Designing a minibinder against a stress-response A/B barrel protein

A tryptophan, set in a loop between a helix and a strand, stands out in the binding site of our target, a stress-response A/B barrel domain-containing protein from Bacteroidota. The binder is a helical protein of 83 residues. Each effect described here comes from assessing a predicted interface, so structures and outcomes alike are computed, not measured.

Target sequence: MNTSASPALFVHHVLFYMPAGASAADKAMLLEGLQKLARIPSIKLAHIGTPAQTSREVIERTYAYSWLCLFDNAEQEADYQQHPIHDAFRQHYAAYWEKVVIYDALGPVMS

Starting binder: MSNYELARRVYERHRLRFARKLREADPELAEEARREAEEALERVRSGSEEAFEEFFRAIRRLFERYGRKVEDADRLMAGIFYV

Predicted starting complex, target first:
Amino acid sequence: MNTSASPALFVHHVLFYMPAGASAADKAMLLEGLQKLARIPSIKLAHIGTPAQTSREVIERTYAYSWLCLFDNAEQEADYQQHPIHDAFRQHYAAYWEKVVIYDALGPVMS
Amino acid sequence: MSNYELARRVYERHRLRFARKLREADPELAEEARREAEEALERVRSGSEEAFEEFFRAIRRLFERYGRKVEDADRLMAGIFYV
């Protein structure tokens, strides 16, 4: 079905939320996990961030980490999801977050 | 932190939200799911890496088996697995 050499890029963006009062040690553990997760070869670009110091009310600022990945296509994101490094991340680091919000986007939109 | 402590944090933090919603939908099924999850967690005390991995498989199976009974199940549990 899909034999297209589509230039579409896949953005996988996860906002990790931690419990109120999460310790600095717990935050450091989740960062450690994300740094290991960033080693998955199918990731074209990874960015680990914290909320920027912006003050507009529409800005979501209550997450602990922003995990932004770019993939060449959806197949590469699927490879990331099934990679053994990803399995280890979930098993050893899921204890440190309480909730995620995930935005998967396909683009860029072209005319 | 030990594998048991890690698994227990996941159990307490994520299972409680899912379990509450499942209990609202079907209390008898929720009790069955609770027992299965607690048995899997208890096995992690053995220290075996296999029991630790089995705990995560067990909670995934519970989510997949009973998630249709729980409104917004993906928001409550799938965030463990599809990050």

Each mutant is made from the best design so far, called the parent, and compared with it. Residues belong to the binder unless marked as the target's.

Mutant 1. M1, at the binder's N-terminus, only grazes target Y96. If M1E were made, would predicted binding suffer? Result: No, it would hold about steady, and the parent stays. The glutamate hydrogen-bonds to target Y96, and R9 also meets that ring. A new bond at a chain end, probably mobile and exposed to water, may be worth little.

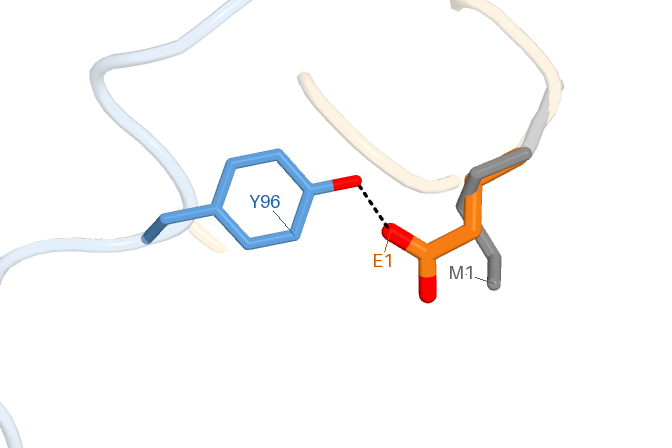
M1E beside target Y96, with the old side chain gray, the new one orange and target residues blue, as in all close-ups. Throughout, dashed lines are the polar contacts of just the one model drawn; only those that persist from model to model count as bonds in the text.

Mutant 2. In helix 1, N3 skims target H92, while R9 forms a salt bridge with target D26 and rests against target A95. In the tail, the backbone of Y82 hydrogen-bonds to target Q81. Tighter or looser predicted binding after N3Q+R9F+Y82S? Result: Far looser, so the parent stays. No reliable bound arrangement emerges. Phenylalanine cannot pair with aspartate, which is a plausible cause, but the replacements are not separated.

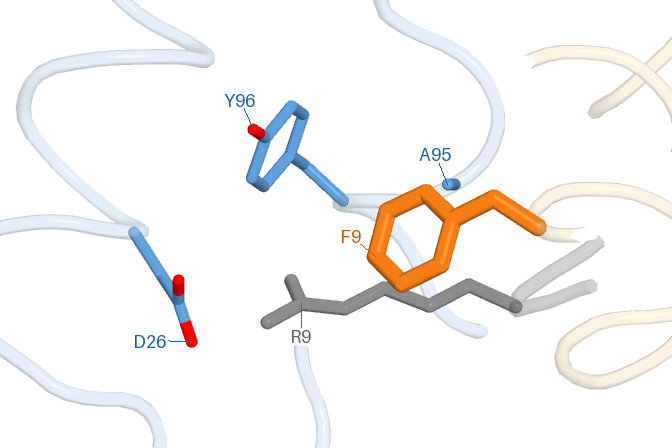
R9F with target D26, A95 and Y96.

Mutant 3. E53 in helix 3 brushes target Q91, and F81 in helix 4 lies against target R90. Does E53M+F81L disrupt the modelled association? Result: Yes, and the parent stays. M53 remains peripheral, and L81 only skims target Q81 and R90. The tail also loses Y82's backbone bond and V83's contact with target V14. A flat ring may suit the arginine better than leucine does, though E53M could contribute.

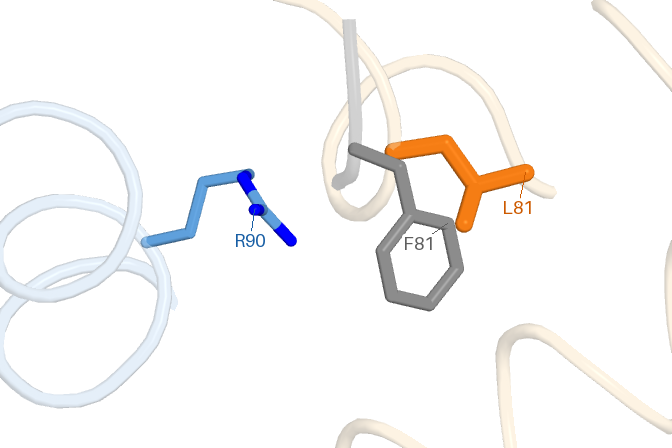
F81L beside target R90.

Mutant 4. R13 in helix 1 touches target P19 and E98 and hydrogen-bonds to the backbone of target A95; E53 still brushes target Q91. Imagine a binder differing only by R13N+E53A. How would its predicted affinity compare? Result: Higher, and it becomes the parent. The shorter N13 keeps the backbone bond and the contact with target E98. E49 gains a hydrogen bond to target Q91, and F56 now reaches target R90 and A94. Helix 3 may be seating more closely, but neither replacement can be credited alone.

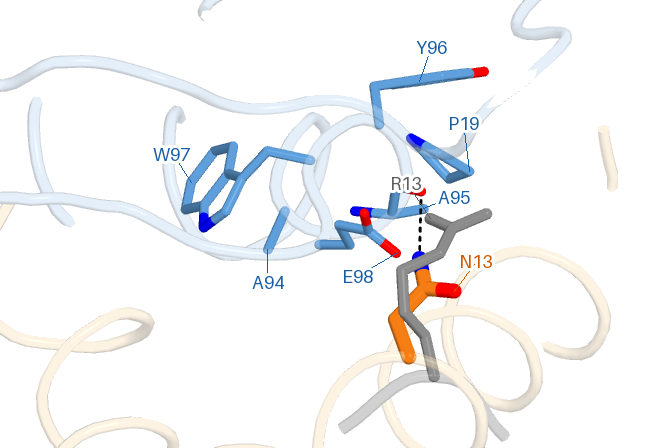
R13N with target P19 and A94 through E98.

Mutant 5. A53 sits at the edge of target Q91, and G79 in helix 4 makes a backbone hydrogen bond to target W97. Is it fair to say that A53H+G79N outperforms the parent in predicted binding? Result: No, it underperforms and is dropped. H53 bonds to target Q91, while N79 keeps its backbone bond and reaches target K99 and V100. However, the contacts just gained by E49 and F56 disappear, suggesting that added bulk shifts helix 3.

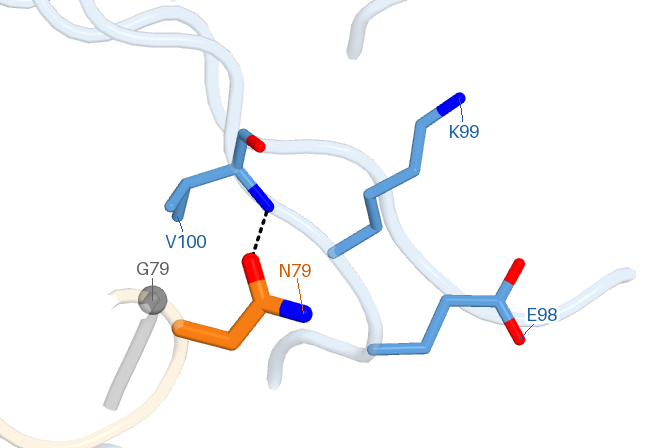
G79N with target E98, K99 and V100.

Mutant 6. M1 leans on target Y96, and R17 in helix 1 forms a salt bridge with target E98. The terminal V83 nestles among target V14, F16, F89, W97 and V100, its backbone bonded to target H12 and Y80. Would M1W+R17E+V83N be expected to lose grip? Result: Yes, badly, and the parent stays. The complex cannot be modelled with confidence. A polar amide in a greasy pocket and an acid facing an acid are both plausible causes.

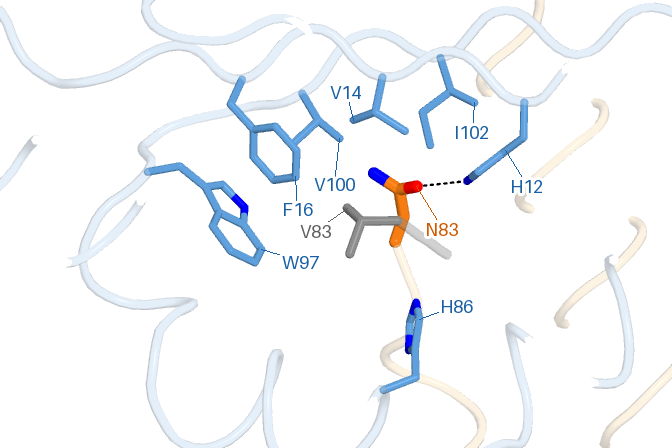
V83N with target H12, V14, F16, H86, W97, V100 and I102.

Mutant 7. F52 in helix 3 lies across target Q91 and H92. If F52L were made, would predicted binding suffer? Result: No, it would improve, and L52 is carried forward. Leucine keeps only the contact with target Q91, while N13's bond to target A95 and E49's to target Q91 are lost. The contacts do not explain the gain; perhaps the smaller side chain fits more easily between helices.

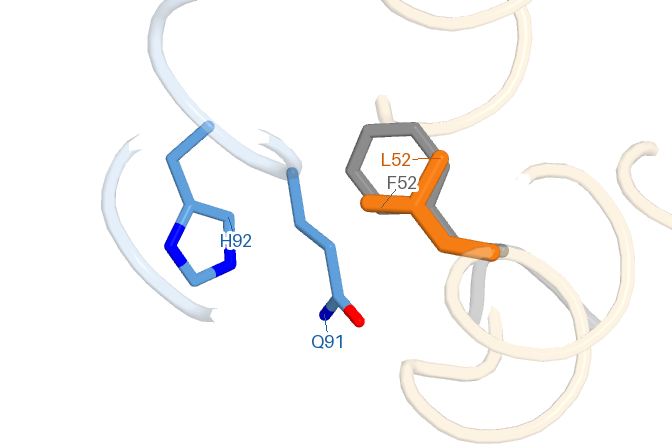
F52L with target Q91 and H92.

Mutant 8. R9 pairs with target D26 and touches target A95, E49 in helix 3 hydrogen-bonds to target H92, and Y82's backbone bonds to target Q81. Tighter or looser predicted binding after R9A+E49H+Y82H? Result: Much looser, so the parent stays. The binder finds no convincing placement. As in mutant 2, R9 and Y82 change together, so the salt bridge is a suspect without being singled out.

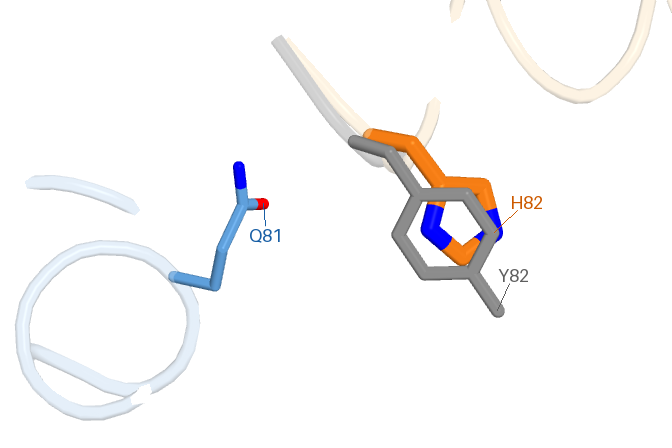
Y82H beside target Q81.

Mutant 9. E49 reaches from helix 3 to hydrogen-bond with target H92. Does E49S disrupt the modelled association? Result: Yes, and E49 is retained. Serine makes no lasting contact with the target, probably because it is too short to reach the histidine.

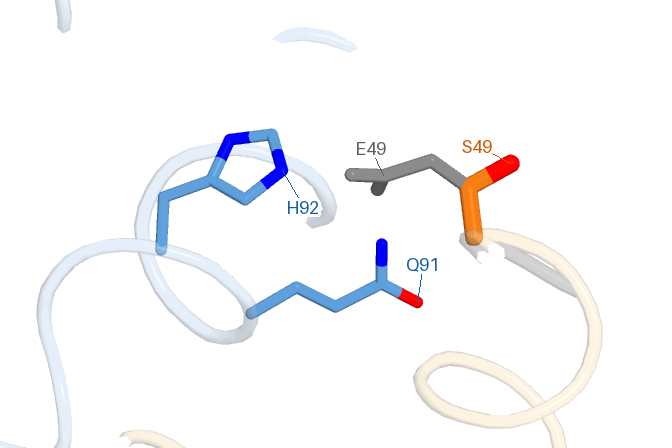
E49S with target Q91 and H92.

Mutant 10. F56 in helix 3 sits against target R90, Q91 and A94. Imagine a binder differing only by F56W. How would its predicted affinity compare? Result: Far lower, and F56 stays. Tryptophan touches the same residues, and N13 and R17 even gain bonds to the backbone of target A95 and E98, respectively. The contacts leave the drop unexplained, though the larger ring may strain the fit.

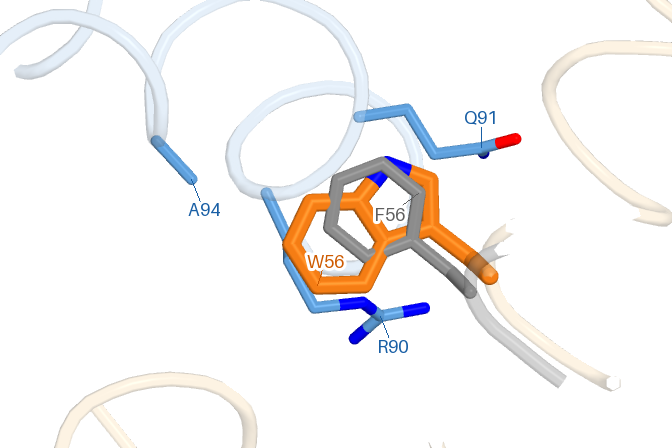
F56W with target R90, Q91 and A94.

Mutant 11. L6 in helix 1 rests on target A95 and Y96. Is it fair to say that L6Q outperforms the parent in predicted binding? Result: No, it falls short, and L6 stays. Glutamine touches target H92 and A95 but leaves target Y96. Leucine's nonpolar surface probably covers the methyl group and aromatic ring better than an amide can.

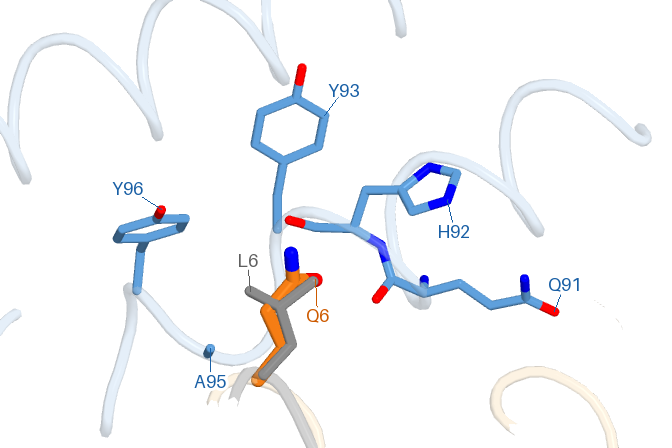
L6Q with target Q91, H92, Y93, A95 and Y96.

Mutant 12. L52 contacts target Q91, and F81 contacts target R90. Would L52I+F81K be expected to lose grip? Result: Yes, severely, and the parent stays. No trustworthy complex is predicted. Lysine would put a positive charge beside the arginine, and beta-branched isoleucine suits a helix less well than leucine; either could matter.

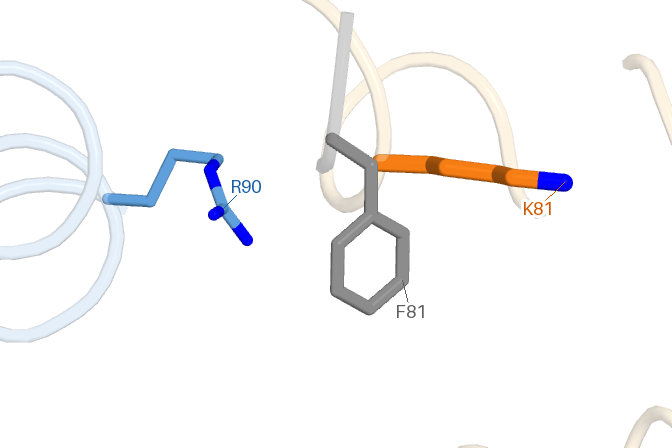
F81K beside target R90.

Mutant 13. N3 in helix 1, L29 in helix 2 and D72 in a loop all lack persistent target contacts. If N3L+L29A+D72G were made, would predicted binding suffer? Result: No, it would improve, and all three are carried forward. L3 just grazes target H92, while A29 and G72 remain off the interface. That hardly explains the gain, which may arise within the binder's own fold.

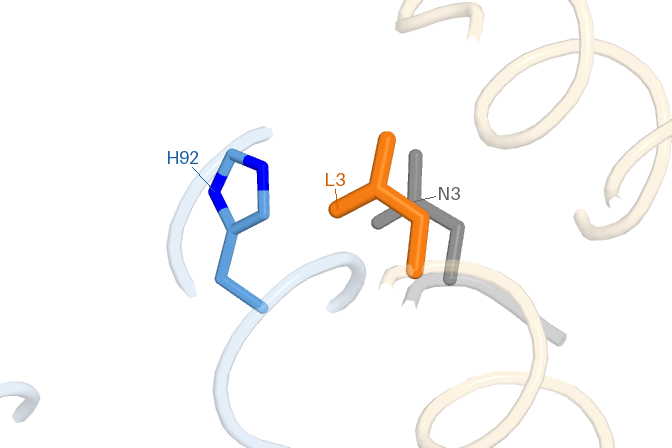
N3L beside target H92.

Mutant 14. R15 in helix 1 has no stable contact with the target. Tighter or looser predicted binding after R15M? Result: Tighter, making this the parent. Methionine does not engage the target either, and target R90 loses its contact with I80 and its bonds to the backbone of I80 and F81. The contacts offer no explanation, so the effect is presumably indirect.

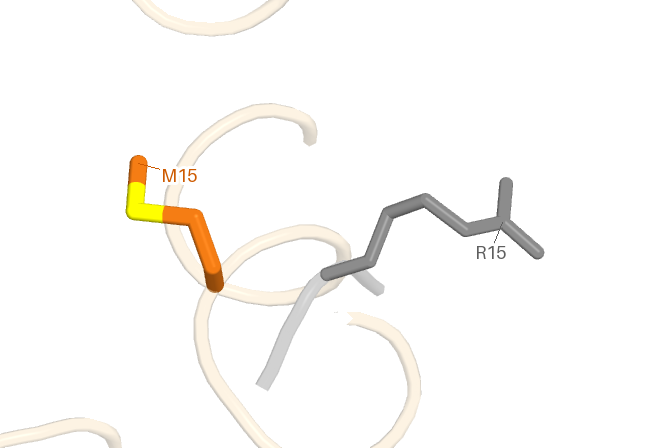
R15M, with no target residue near enough to draw.

Mutant 15. E49 bonds to target H92, L52 touches target Q91 and H92, and F81 now only skims target Q81, H86 and R90. Does E49Q+L52M+F81A disrupt the modelled association? Result: Yes, greatly, and the parent stays. Q49 keeps its bond, M52 touches only target Q91, and A81 makes scant contact. Y82 meets target H12 and E77, but it and G79 lose their backbone bonds, and V83 leaves target V14. The tail changes echo mutant 3, hinting that F81 helps position it.

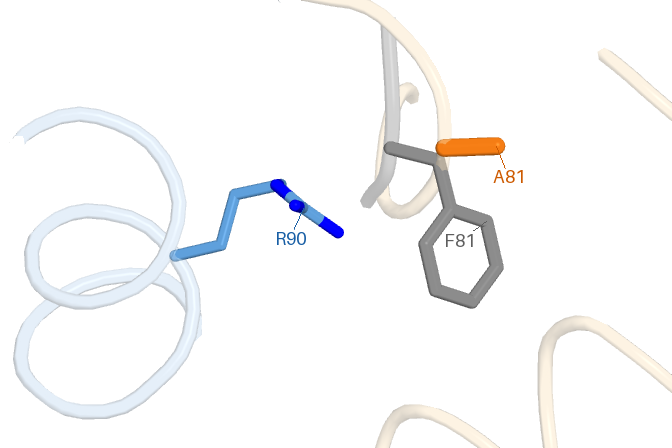
F81A beside target R90.

Mutant 16. L6 touches target H92, A95 and Y96, F56 touches target R90, Q91 and A94, and V83 occupies its nonpolar pocket. Imagine a binder differing only by L6W+F56L+V83F. How would its predicted affinity compare? Result: Far lower, so it is dropped. W6 shifts from target Y96 toward target Q91 and A94, and L56 retains only target Q91. F83 trades target V14 and V100 for target L37, H86 and R90, while E49 and Y82 lose their hydrogen bonds. Size seems to matter even among nonpolar residues, though the blame cannot be apportioned.

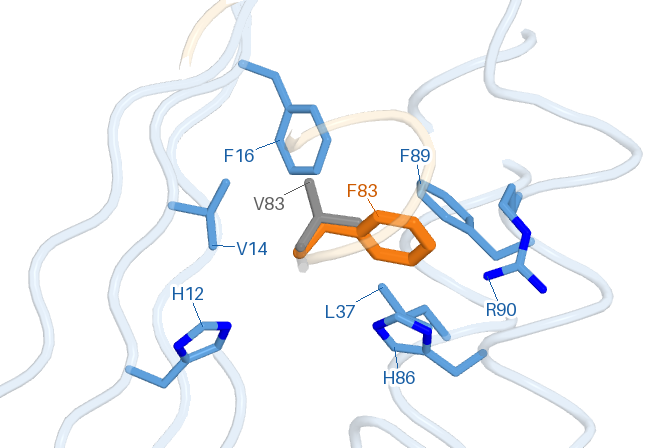
V83F with target H12, V14, F16, L37, H86, F89 and R90.

Mutant 17. E49 bonds to target H92, and Y82's backbone to target Q81. Is it fair to say that E49D+Y82D outperforms the parent in predicted binding? Result: No, it does worse, and the parent stays. Both aspartates preserve those bonds, so the contacts do not account for the loss. Shorter reach at 49 or the missing ring at 82 might.

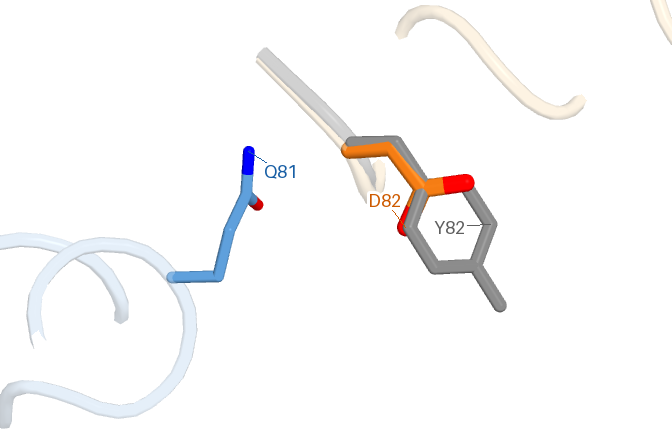
Y82D beside target Q81.

Mutant 18. V10 in helix 1 rests on target A94 and A95, while E12 in that helix and M77 in helix 4 make no regular target contact. Would V10A+E12R+M77R be expected to lose grip? Result: No, its grip would tighten, and it becomes the parent. A10 touches only target A94, and neither arginine engages the target. N13 now bonds to the backbone of target A95 and W97 and lies against the latter. Alanine may let helix 1 approach more closely, although it is not tested alone.

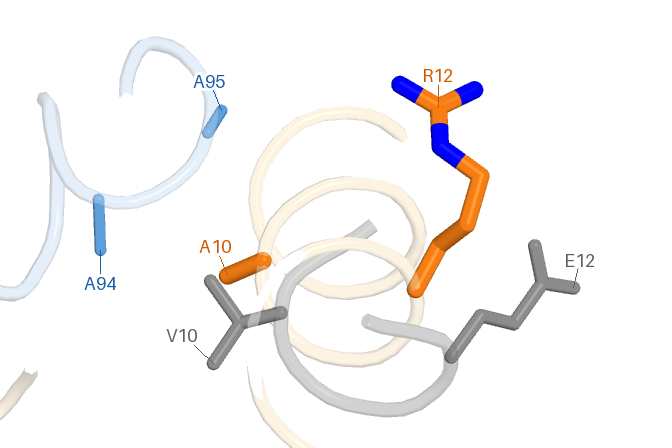
V10A and E12R with target A94 and A95.

Mutant 19. N13 bonds to the backbone of target A95 and W97 and touches target W97 and E98. If N13R were made, would predicted binding suffer? Result: No, it would hold roughly steady, and N13 stays. Arginine gives up target W97, keeps target A95 and E98, and regains target P19, while F81's backbone bonds to target R90. Either hydrogen-bond donor seems to serve, a caution against crediting R13N for mutant 4.

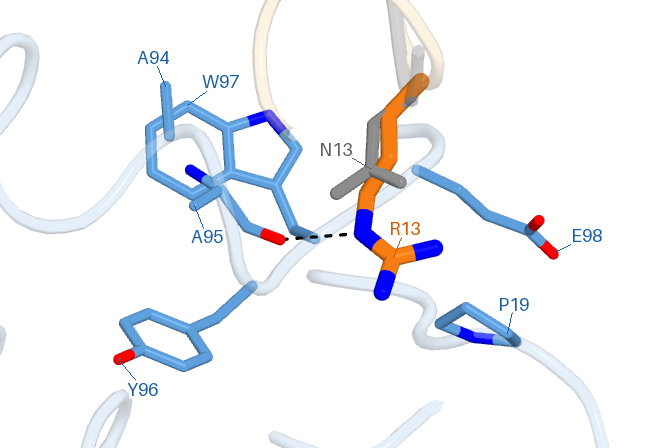
N13R with target P19 and A94 through E98.

The best design overall is mutant 18, predicted to bind far better than the start, with a confidently modelled interface. It carries N3L+V10A+E12R+R13N+R15M+L29A+F52L+E53A+D72G+M77R.

Final binder: MSLYELARRAYRNHMLRFARKLREADPEAAEEARREAEEALERVRSGSEEALAEFFRAIRRLFERYGRKVEGADRLRAGIFYV

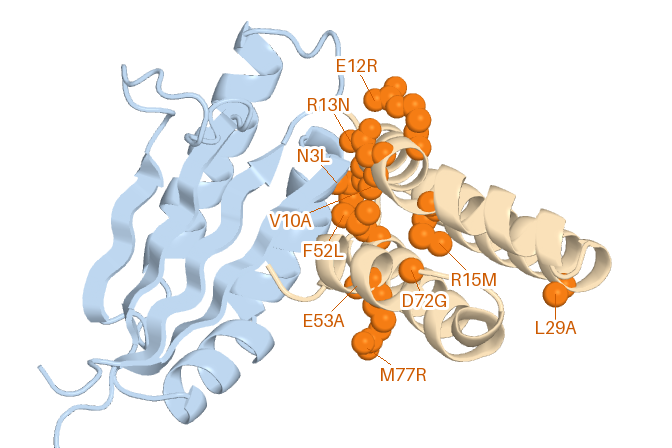
The final complex, with the target pale blue, the binder pale orange and side chains that differ from the start as orange spheres.

What does this target want? The predictions favor closely fitted nonpolar side chains along its surface from R90 to Y96. Single replacements support binder L6 over glutamine, L52 over phenylalanine and F56 over tryptophan. Small residues at binder positions 10 and 53 also appear in improved combinations.

Among polar contacts, the predictions favor binder E49 reaching target H92. Binder N13 and H14 hydrogen-bond to the target backbone around A94 to W97, with arginine about as good at 13. Evidence from combined replacements supports keeping binder R9 opposite target D26, aromatic rings at binder positions 81 and 82, and the compact V83 in the pocket lined by target V14, F16, F89, W97 and V100.

The predictions argue against extra bulk at binder position 56 and, less directly, against like charges facing target R90 or E98 and a polar or oversized residue at binder position 83. They also warn against judging by contacts alone, since mutants that add hydrogen bonds can lose predicted affinity, while replacements away from the interface can raise it.